# Editing a nanobody against urease subunit gamma

The target is the gamma subunit of *Haemophilus influenzae* urease, the enzyme that hydrolyses urea. The site consists mainly of two helical stretches and the short loop between them, and mixes charged and hydrophobic side chains.

Target sequence: MHLTSREQEKLMLFLAGELAAKRKARGVKLNYPETIAYIASHLQEAARDGMSVAEVMQYGSTLLTVDDVMEGVAEMVHEVQIEATFPDGTKLVTVHNPIR

Starting nanobody (VHH): EVQLVESGGRLVRTGGSLRLSCAASGFTSEPVMLGWFRQAPGKEREVVAAILPTLRDIWHADFVKGRFTISRDNAKNTVYLQMNSLKPEDTAVYYCAAKVRGPSDEIETYWGQGTQVTVSS

Predicted structure:
């Protein structure tokens, strides 16, 4: 059975997010792509686990601090957005300025 | 059957501390979320803090950051909310909640009956 292009992208996002999580756990400061993958993959999993749009947005703003990322990355990440399916439909979830 | 029983809510003065407990039982699998919500009169229920075992993460709402701490004792199946620097705005009924993934991949949310926290000026 084939994976569609969307399914391949989601799998790659999950793997990239897991790699970023392992690097963070070792004390590595995340670069820009790792930061995006870390946040986005956590939002996808939270939505999959039944968190509401509001809960996912709040959760997303708590995931990383300035100390978790490389210098300059916090200012580069203006927002992270995912598309996720909720009981009342498929929606975009945007977390603005997620690194505090 | 999943049961959640809150305890520890009472009247405290502004600036005081309080610890809430939620005894959880009846899980057939690890919950995807264990958390505390609150509802003040005339307001919607809102999340205060959550433990996300599957994501290996702990999360606190911005309005309680630095003042409240959620924790879990897995041996006792008990979830705690340590509440410090309490404000009158924290007055609410506090609910323990669990989200559990069912066999058909559906998420079910279980709620306790709630415990009243009142913060006087």

All structures and binding effects here are computed predictions, not measurements. Residues are numbered sequentially along each chain, not by an antibody scheme. Each variant is made from and compared with the reference, the best design so far.

## D57→Y

Binder D57, in CDR2, lies against target Y59 and hydrogen-bonds to it. With tyrosine here, predicted binding is weaker, and D57 stays. The new ring cannot be placed reliably, so its contacts are unknown; losing the aspartate's hydrogen bond is a plausible cost.

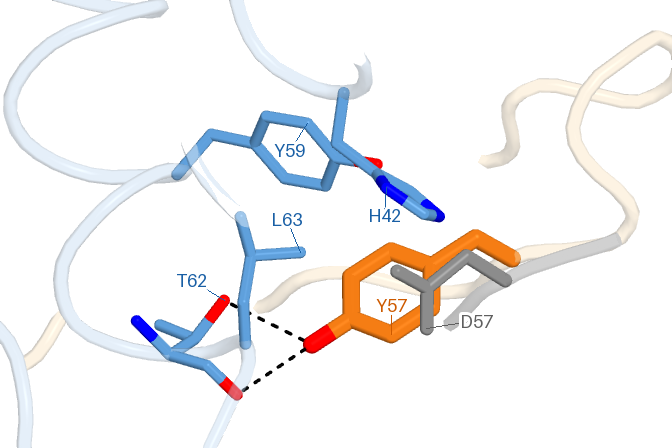
Binder D57→Y, with the old side chain in gray, the new one in orange, and target H42, Y59, T62 and L63 in blue. Dashes in these pictures mark polar contacts in a single prediction; the description keeps to bonds found in a majority of the models.

## E106→T

In the binder's CDR3, threonine replaces E106, which has no lasting contact with the target. Predicted binding is about the same, and the edit is dropped. The threonine's position is uncertain, but the negative charge seems dispensable.

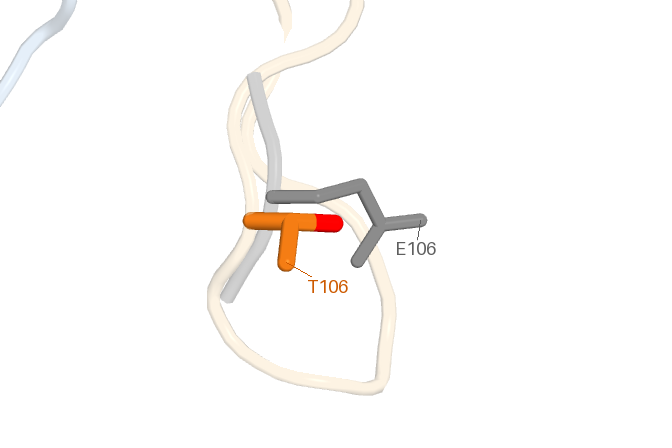
Binder E106→T, with no target residue near enough to show.

## M33→S

Binder M33, in CDR1, makes no stable target contact and is shortened to serine. Predicted binding is far stronger, and this variant becomes the reference. Serine does not engage the target either, and binder L55 loses contact with target A46, so the contacts do not explain the gain. A smaller residue may let the binding loops settle differently.

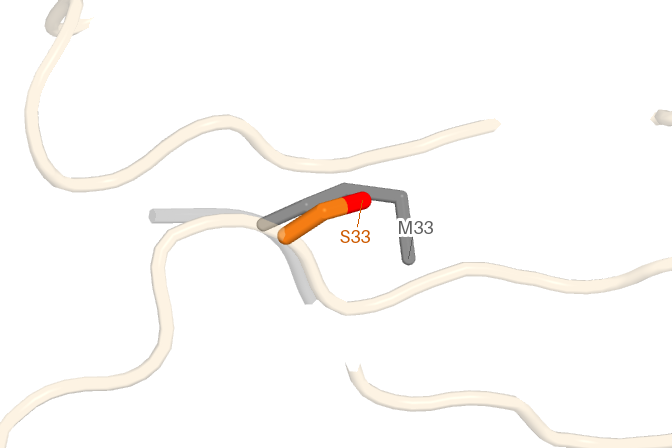
Binder M33→S, with no target residue in drawing range.

## P53→I

Isoleucine replaces binder P53, a CDR2 residue without a consistent target contact. The variant is a slightly better predicted binder, and the edit is carried forward. I53 also has no regular partner on the target. Any benefit is probably indirect, perhaps from lifting proline's constraint on the backbone.

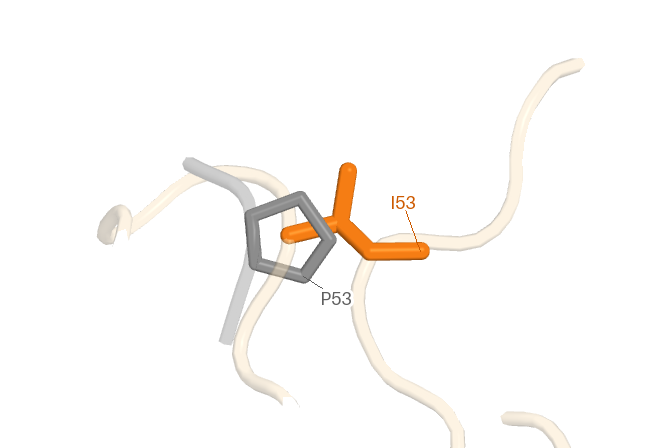
Binder P53→I, with no target residue close enough to appear.

## T109→E

Binder T109, in CDR3, has no persistent hold on the target and becomes glutamate. Predicted binding hardly changes, so the reference stands. E109 only grazes target G50. Elsewhere, binder D57 settles against target Y59, while binder V47 and D62 lose contacts with target Q58 and S61, respectively. These shifts may offset one another.

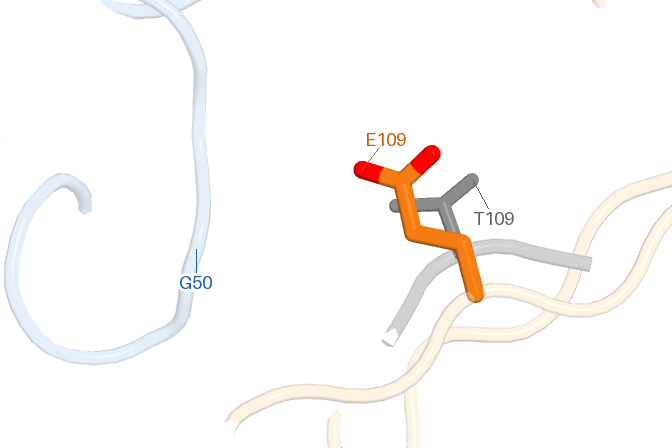
Binder T109→E, shown with target G50.

## D105→Y

Binder D105, in CDR3, forms a salt bridge with target R48. The tyrosine variant is expected to be a weaker binder and is set aside. Y105 finds no stable partner, and binder K99 and R101 lose their hydrogen bonds to the backbone of target G50 and R48. The salt bridge may help hold this whole stretch of CDR3 in place.

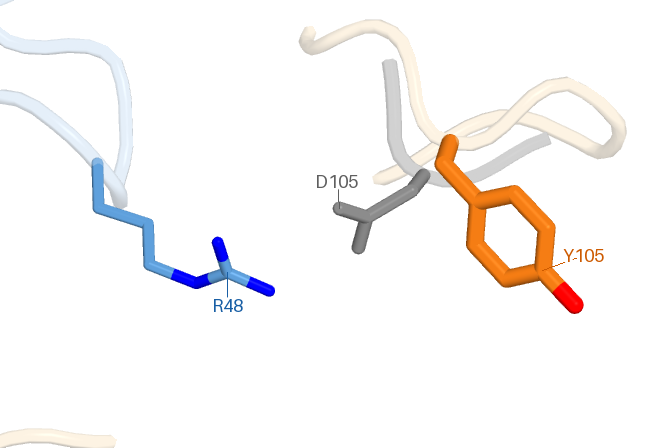
Binder D105→Y, shown with target R48.

## E30→R

This edit reverses the charge of binder E30, a CDR1 residue that does not steadily touch the target. Predicted binding is essentially unchanged, and E30 remains. Arginine is no more engaged, which suggests that charge here matters little.

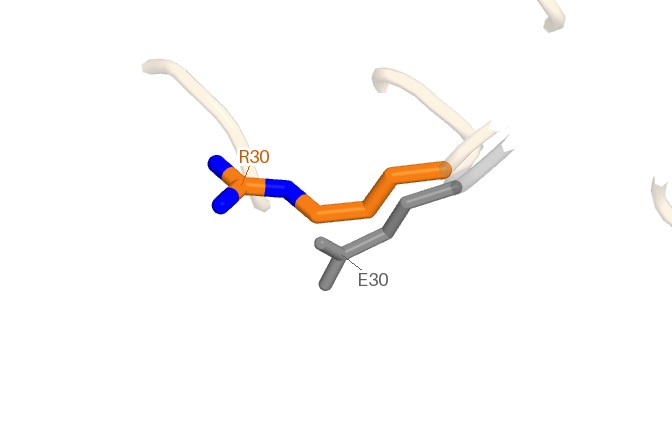
Binder E30→R, with no target residue near enough to draw.

## R56→G

Binder R56, in CDR2, has no regular target partner, and glycine removes its side chain altogether. The result is a comparable predicted binder and is not retained. G56 adds no contact, and binder R101 loses its hydrogen bond to the backbone of target R48. Neither that bond nor the R56 side chain appears essential.

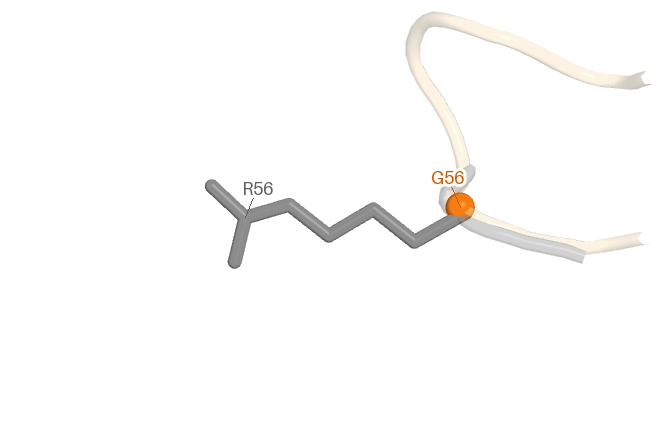
Binder R56→G, with no target residue close enough to include.

## K99→R

Binder K99, in CDR3, rests on target G50, hydrogen-bonds to its backbone and forms a salt bridge with target E55. With arginine, predicted binding is slightly stronger, making this the new reference. R99 keeps all these interactions, though binder V47 loses contact with target Q58. The broad guanidinium group may span the backbone and the acid a little more comfortably.

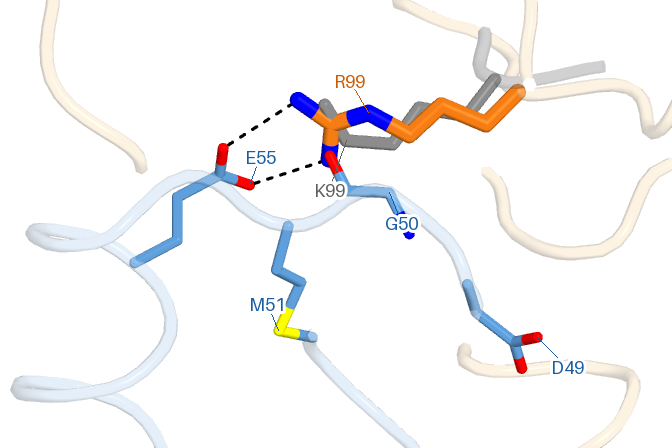
Binder K99→R, shown with target D49, G50, M51 and E55.

## W59→Q

Glutamine replaces binder W59, whose rings reach from CDR2 across target M51, Q58, Y59 and T62. This gives a poorer predicted binder, so W59 stays. Q59 hydrogen-bonds to the backbone of target E55 and still meets target Y59, as binder L55 now does too. The new polar bond apparently cannot make up for tryptophan's broad packing surface.

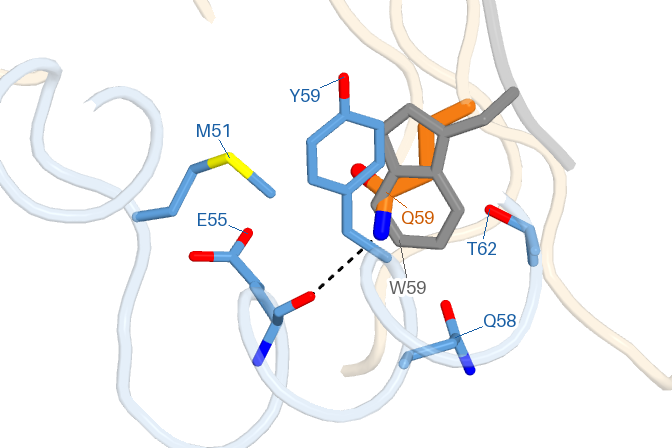
Binder W59→Q, shown with target M51, E55, Q58, Y59 and T62.

## L55→Y

Binder L55, in CDR2, nestles against target E45 and A46. Predicted binding is weaker with tyrosine, and the edit is dropped. Y55 touches target H42 and E45 but leaves A46. Binder V32 also loses target D49, although binder V47 regains target Q58. The larger ring probably fits less snugly against the helix and disturbs nearby packing.

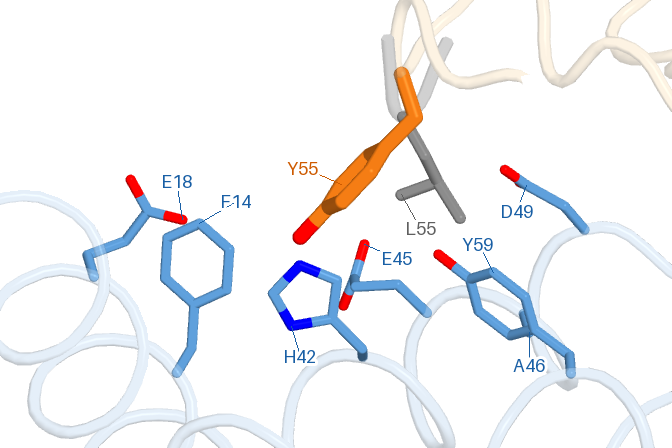
Binder L55→Y, with target residues including H42, E45, A46 and D49.

## D57→T

Threonine, small and polar, replaces binder D57, which touches and hydrogen-bonds to target Y59. The variant is expected to be a slightly weaker binder and is not kept. T57 merely brushes Y59, while binder L52 and L55 lose target M51 and A46, respectively. Together with the tyrosine result, this suggests that aspartate's carboxylate is especially well suited to target Y59.

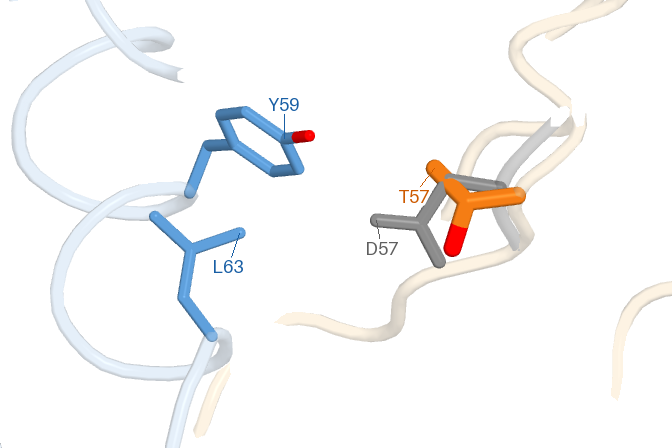
Binder D57→T, shown with target Y59 and L63.

## W59→V

Binder W59, which covers target M51, Q58, Y59 and T62, becomes a compact, hydrophobic valine. Predicted binding is weaker, and the reference holds. V59 reaches Q58 and Y59 but not M51 or T62. Binder L55 gains target Y59, and the backbone of binder A61 hydrogen-bonds to target Q58. As with glutamine, the likely problem is lost coverage, which hydrophobicity alone does not restore.

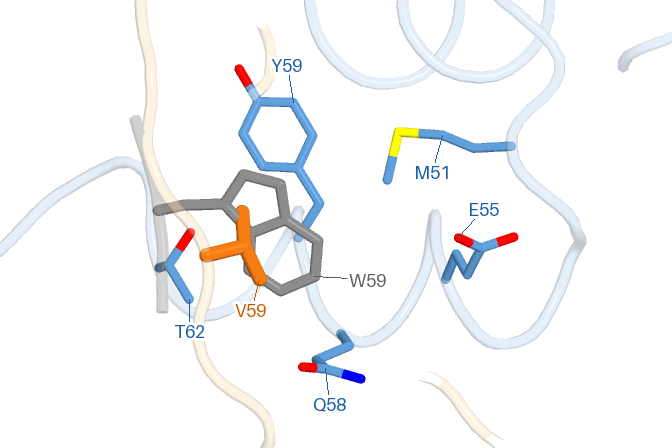
Binder W59→V, shown with target M51, E55, Q58, Y59 and T62.

## R101→E

Binder R101, in CDR3, forms a salt bridge with target D49 but sits near the like charge of target R48. Switching to glutamate yields a poorer predicted binder, which is discarded. E101 pairs with R48 instead of D49, and binder D105 loses its own bridge to R48. The two acids seem to compete for the same partner.

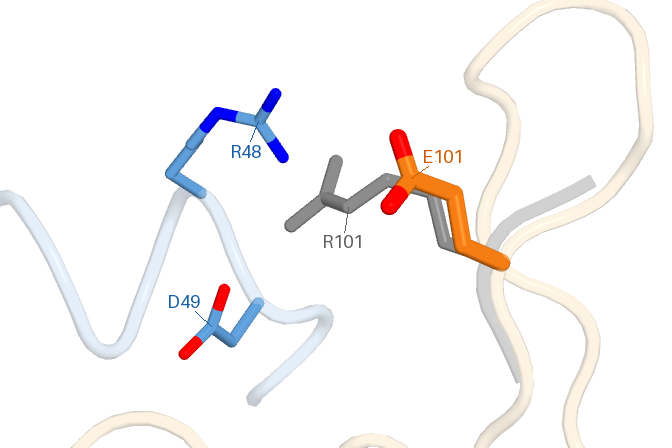
Binder R101→E, shown with target R48 and D49.

## I107→Y

Tyrosine replaces binder I107, a CDR3 residue lying over target D49 and G50. The variant is expected to be a weaker binder, so I107 remains. Y107 keeps that packing and hydrogen-bonds to the side chain and backbone of target R48, while binder L55 gains target D49. However, binder framework residues F37 and V47 both lose target E55. The bulkier ring may tilt the nanobody, trading local gains for a loss elsewhere.

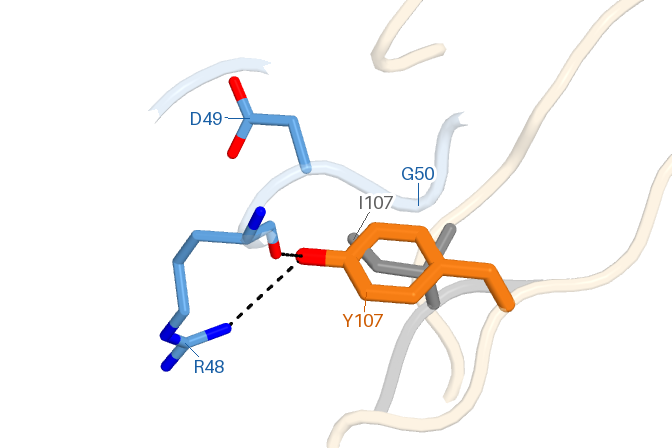
Binder I107→Y, shown with target R48, D49 and G50.

## R101→Q

Neutral glutamine replaces binder R101, which pairs with target D49 close to the positive target R48. Predicted binding is weaker, and arginine stays. Q101 makes only marginal contact with R48. Both replacements tried here remove the repulsion and the D49 salt bridge together, which suggests that the bridge is worth more than the repulsion costs.

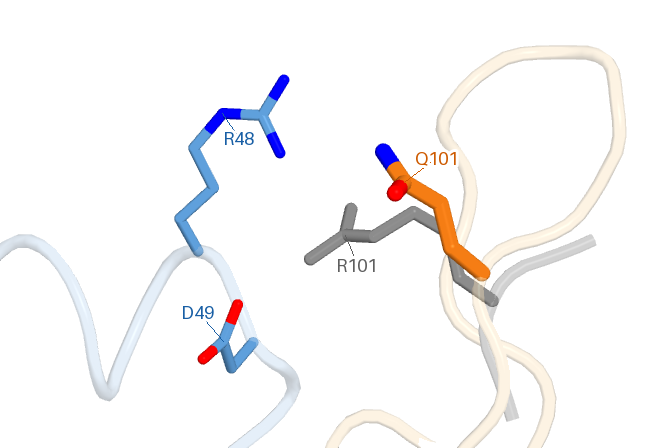
Binder R101→Q, shown with target R48 and D49.

## D105→E

Binder D105, the salt-bridge partner of target R48, is lengthened to glutamate. Predicted binding stays roughly level, and the reference keeps D105. E105 preserves the bridge. Set beside the tyrosine variant, this points to negative charge mattering more than exact length.

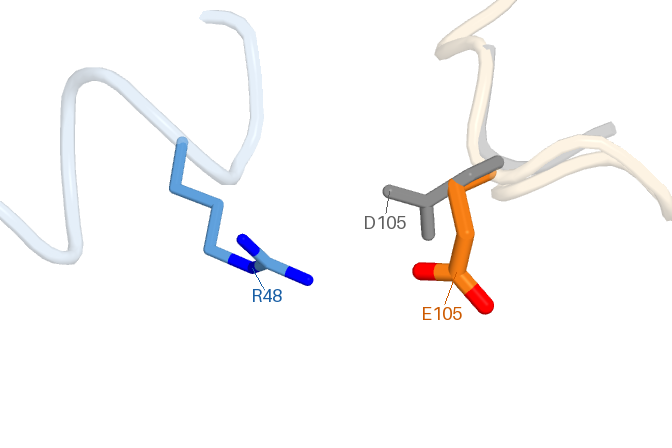
Binder D105→E, shown with target R48.

## V32→N

Binder V32, in CDR1, leans on target D49 and is changed to asparagine. The variant is a similar predicted binder and is not adopted. N32 maintains the contact and adds a hydrogen bond to the D49 backbone. The cost of taking a polar amide out of water may cancel that bond's benefit.

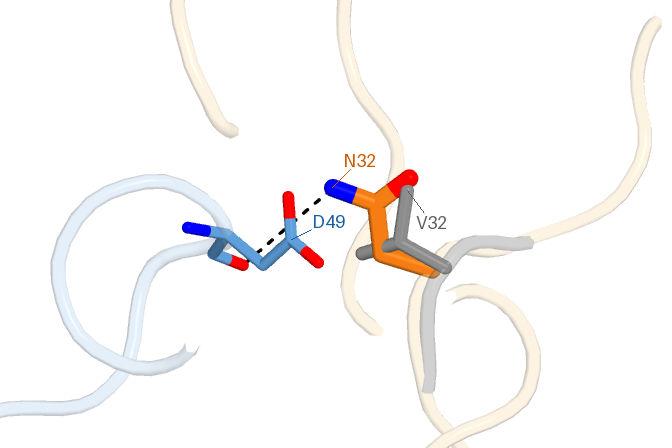
Binder V32→N, shown with target D49.

## V32→S

Serine takes the place of binder V32 against target D49. Predicted binding is weaker, so valine is retained. S32 scarcely reaches D49. Since asparagine is tolerated, the loss probably reflects too little bulk rather than polarity.

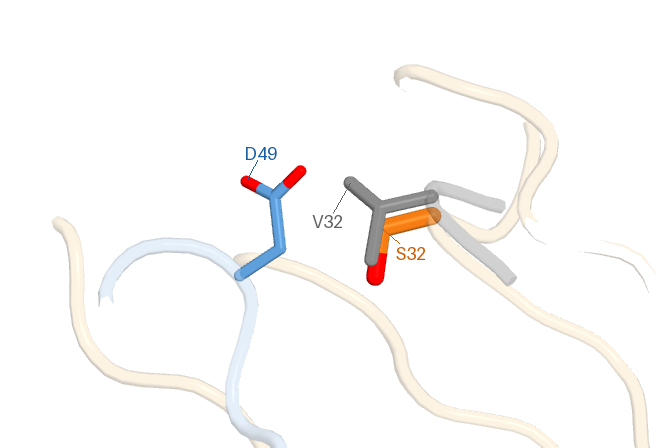
Binder V32→S, shown with target D49.

## The final design: M33→S, P53→I and K99→R

The best design carries M33→S, P53→I and K99→R. It is a far better predicted binder than the starting nanobody, with the largest step coming from M33→S. Confidence in its modelled interface is moderate.

Final sequence: EVQLVESGGRLVRTGGSLRLSCAASGFTSEPVSLGWFRQAPGKEREVVAAILITLRDIWHADFVKGRFTISRDNAKNTVYLQMNSLKPEDTAVYYCAARVRGPSDEIETYWGQGTQVTVSS

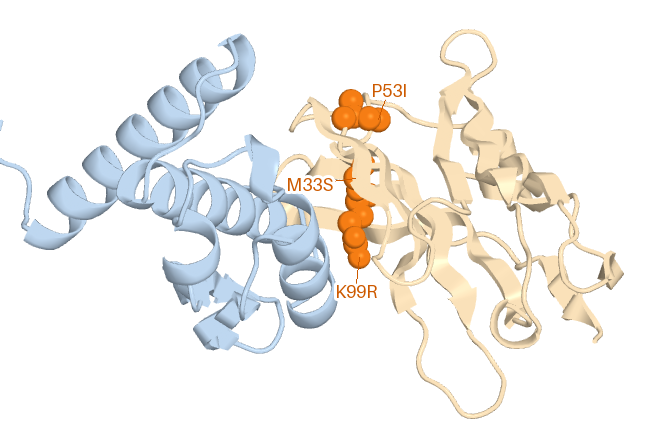
The final complex, with the target in pale blue, the binder in pale orange and the side chains that differ from the start as orange spheres.

## What this target wants from a binder

The predictions favor a CDR3 that complements the target's charges: an acid of either length at binder position 105 for target R48, arginine at 101 for target D49, and arginine, narrowly over lysine, at 99 for target E55 and the G50 backbone. In CDR2 they favor a broad tryptophan at 59 over target M51, Q58, Y59 and T62, and aspartate at 57 to hydrogen-bond with target Y59.

Medium-sized side chains suit the other tested contacts: valine or asparagine at binder position 32, leucine at 55 and isoleucine at 107. Outside the direct contacts, serine is strongly favored over methionine at 33, and isoleucine slightly over proline at 53.

The predictions argue against shrinking binder positions 32 or 59, removing the charges at 57, 101 or 105, and putting tyrosine at 55 or 107. In these models, an added hydrogen bond does not pay when existing packing is lost with it.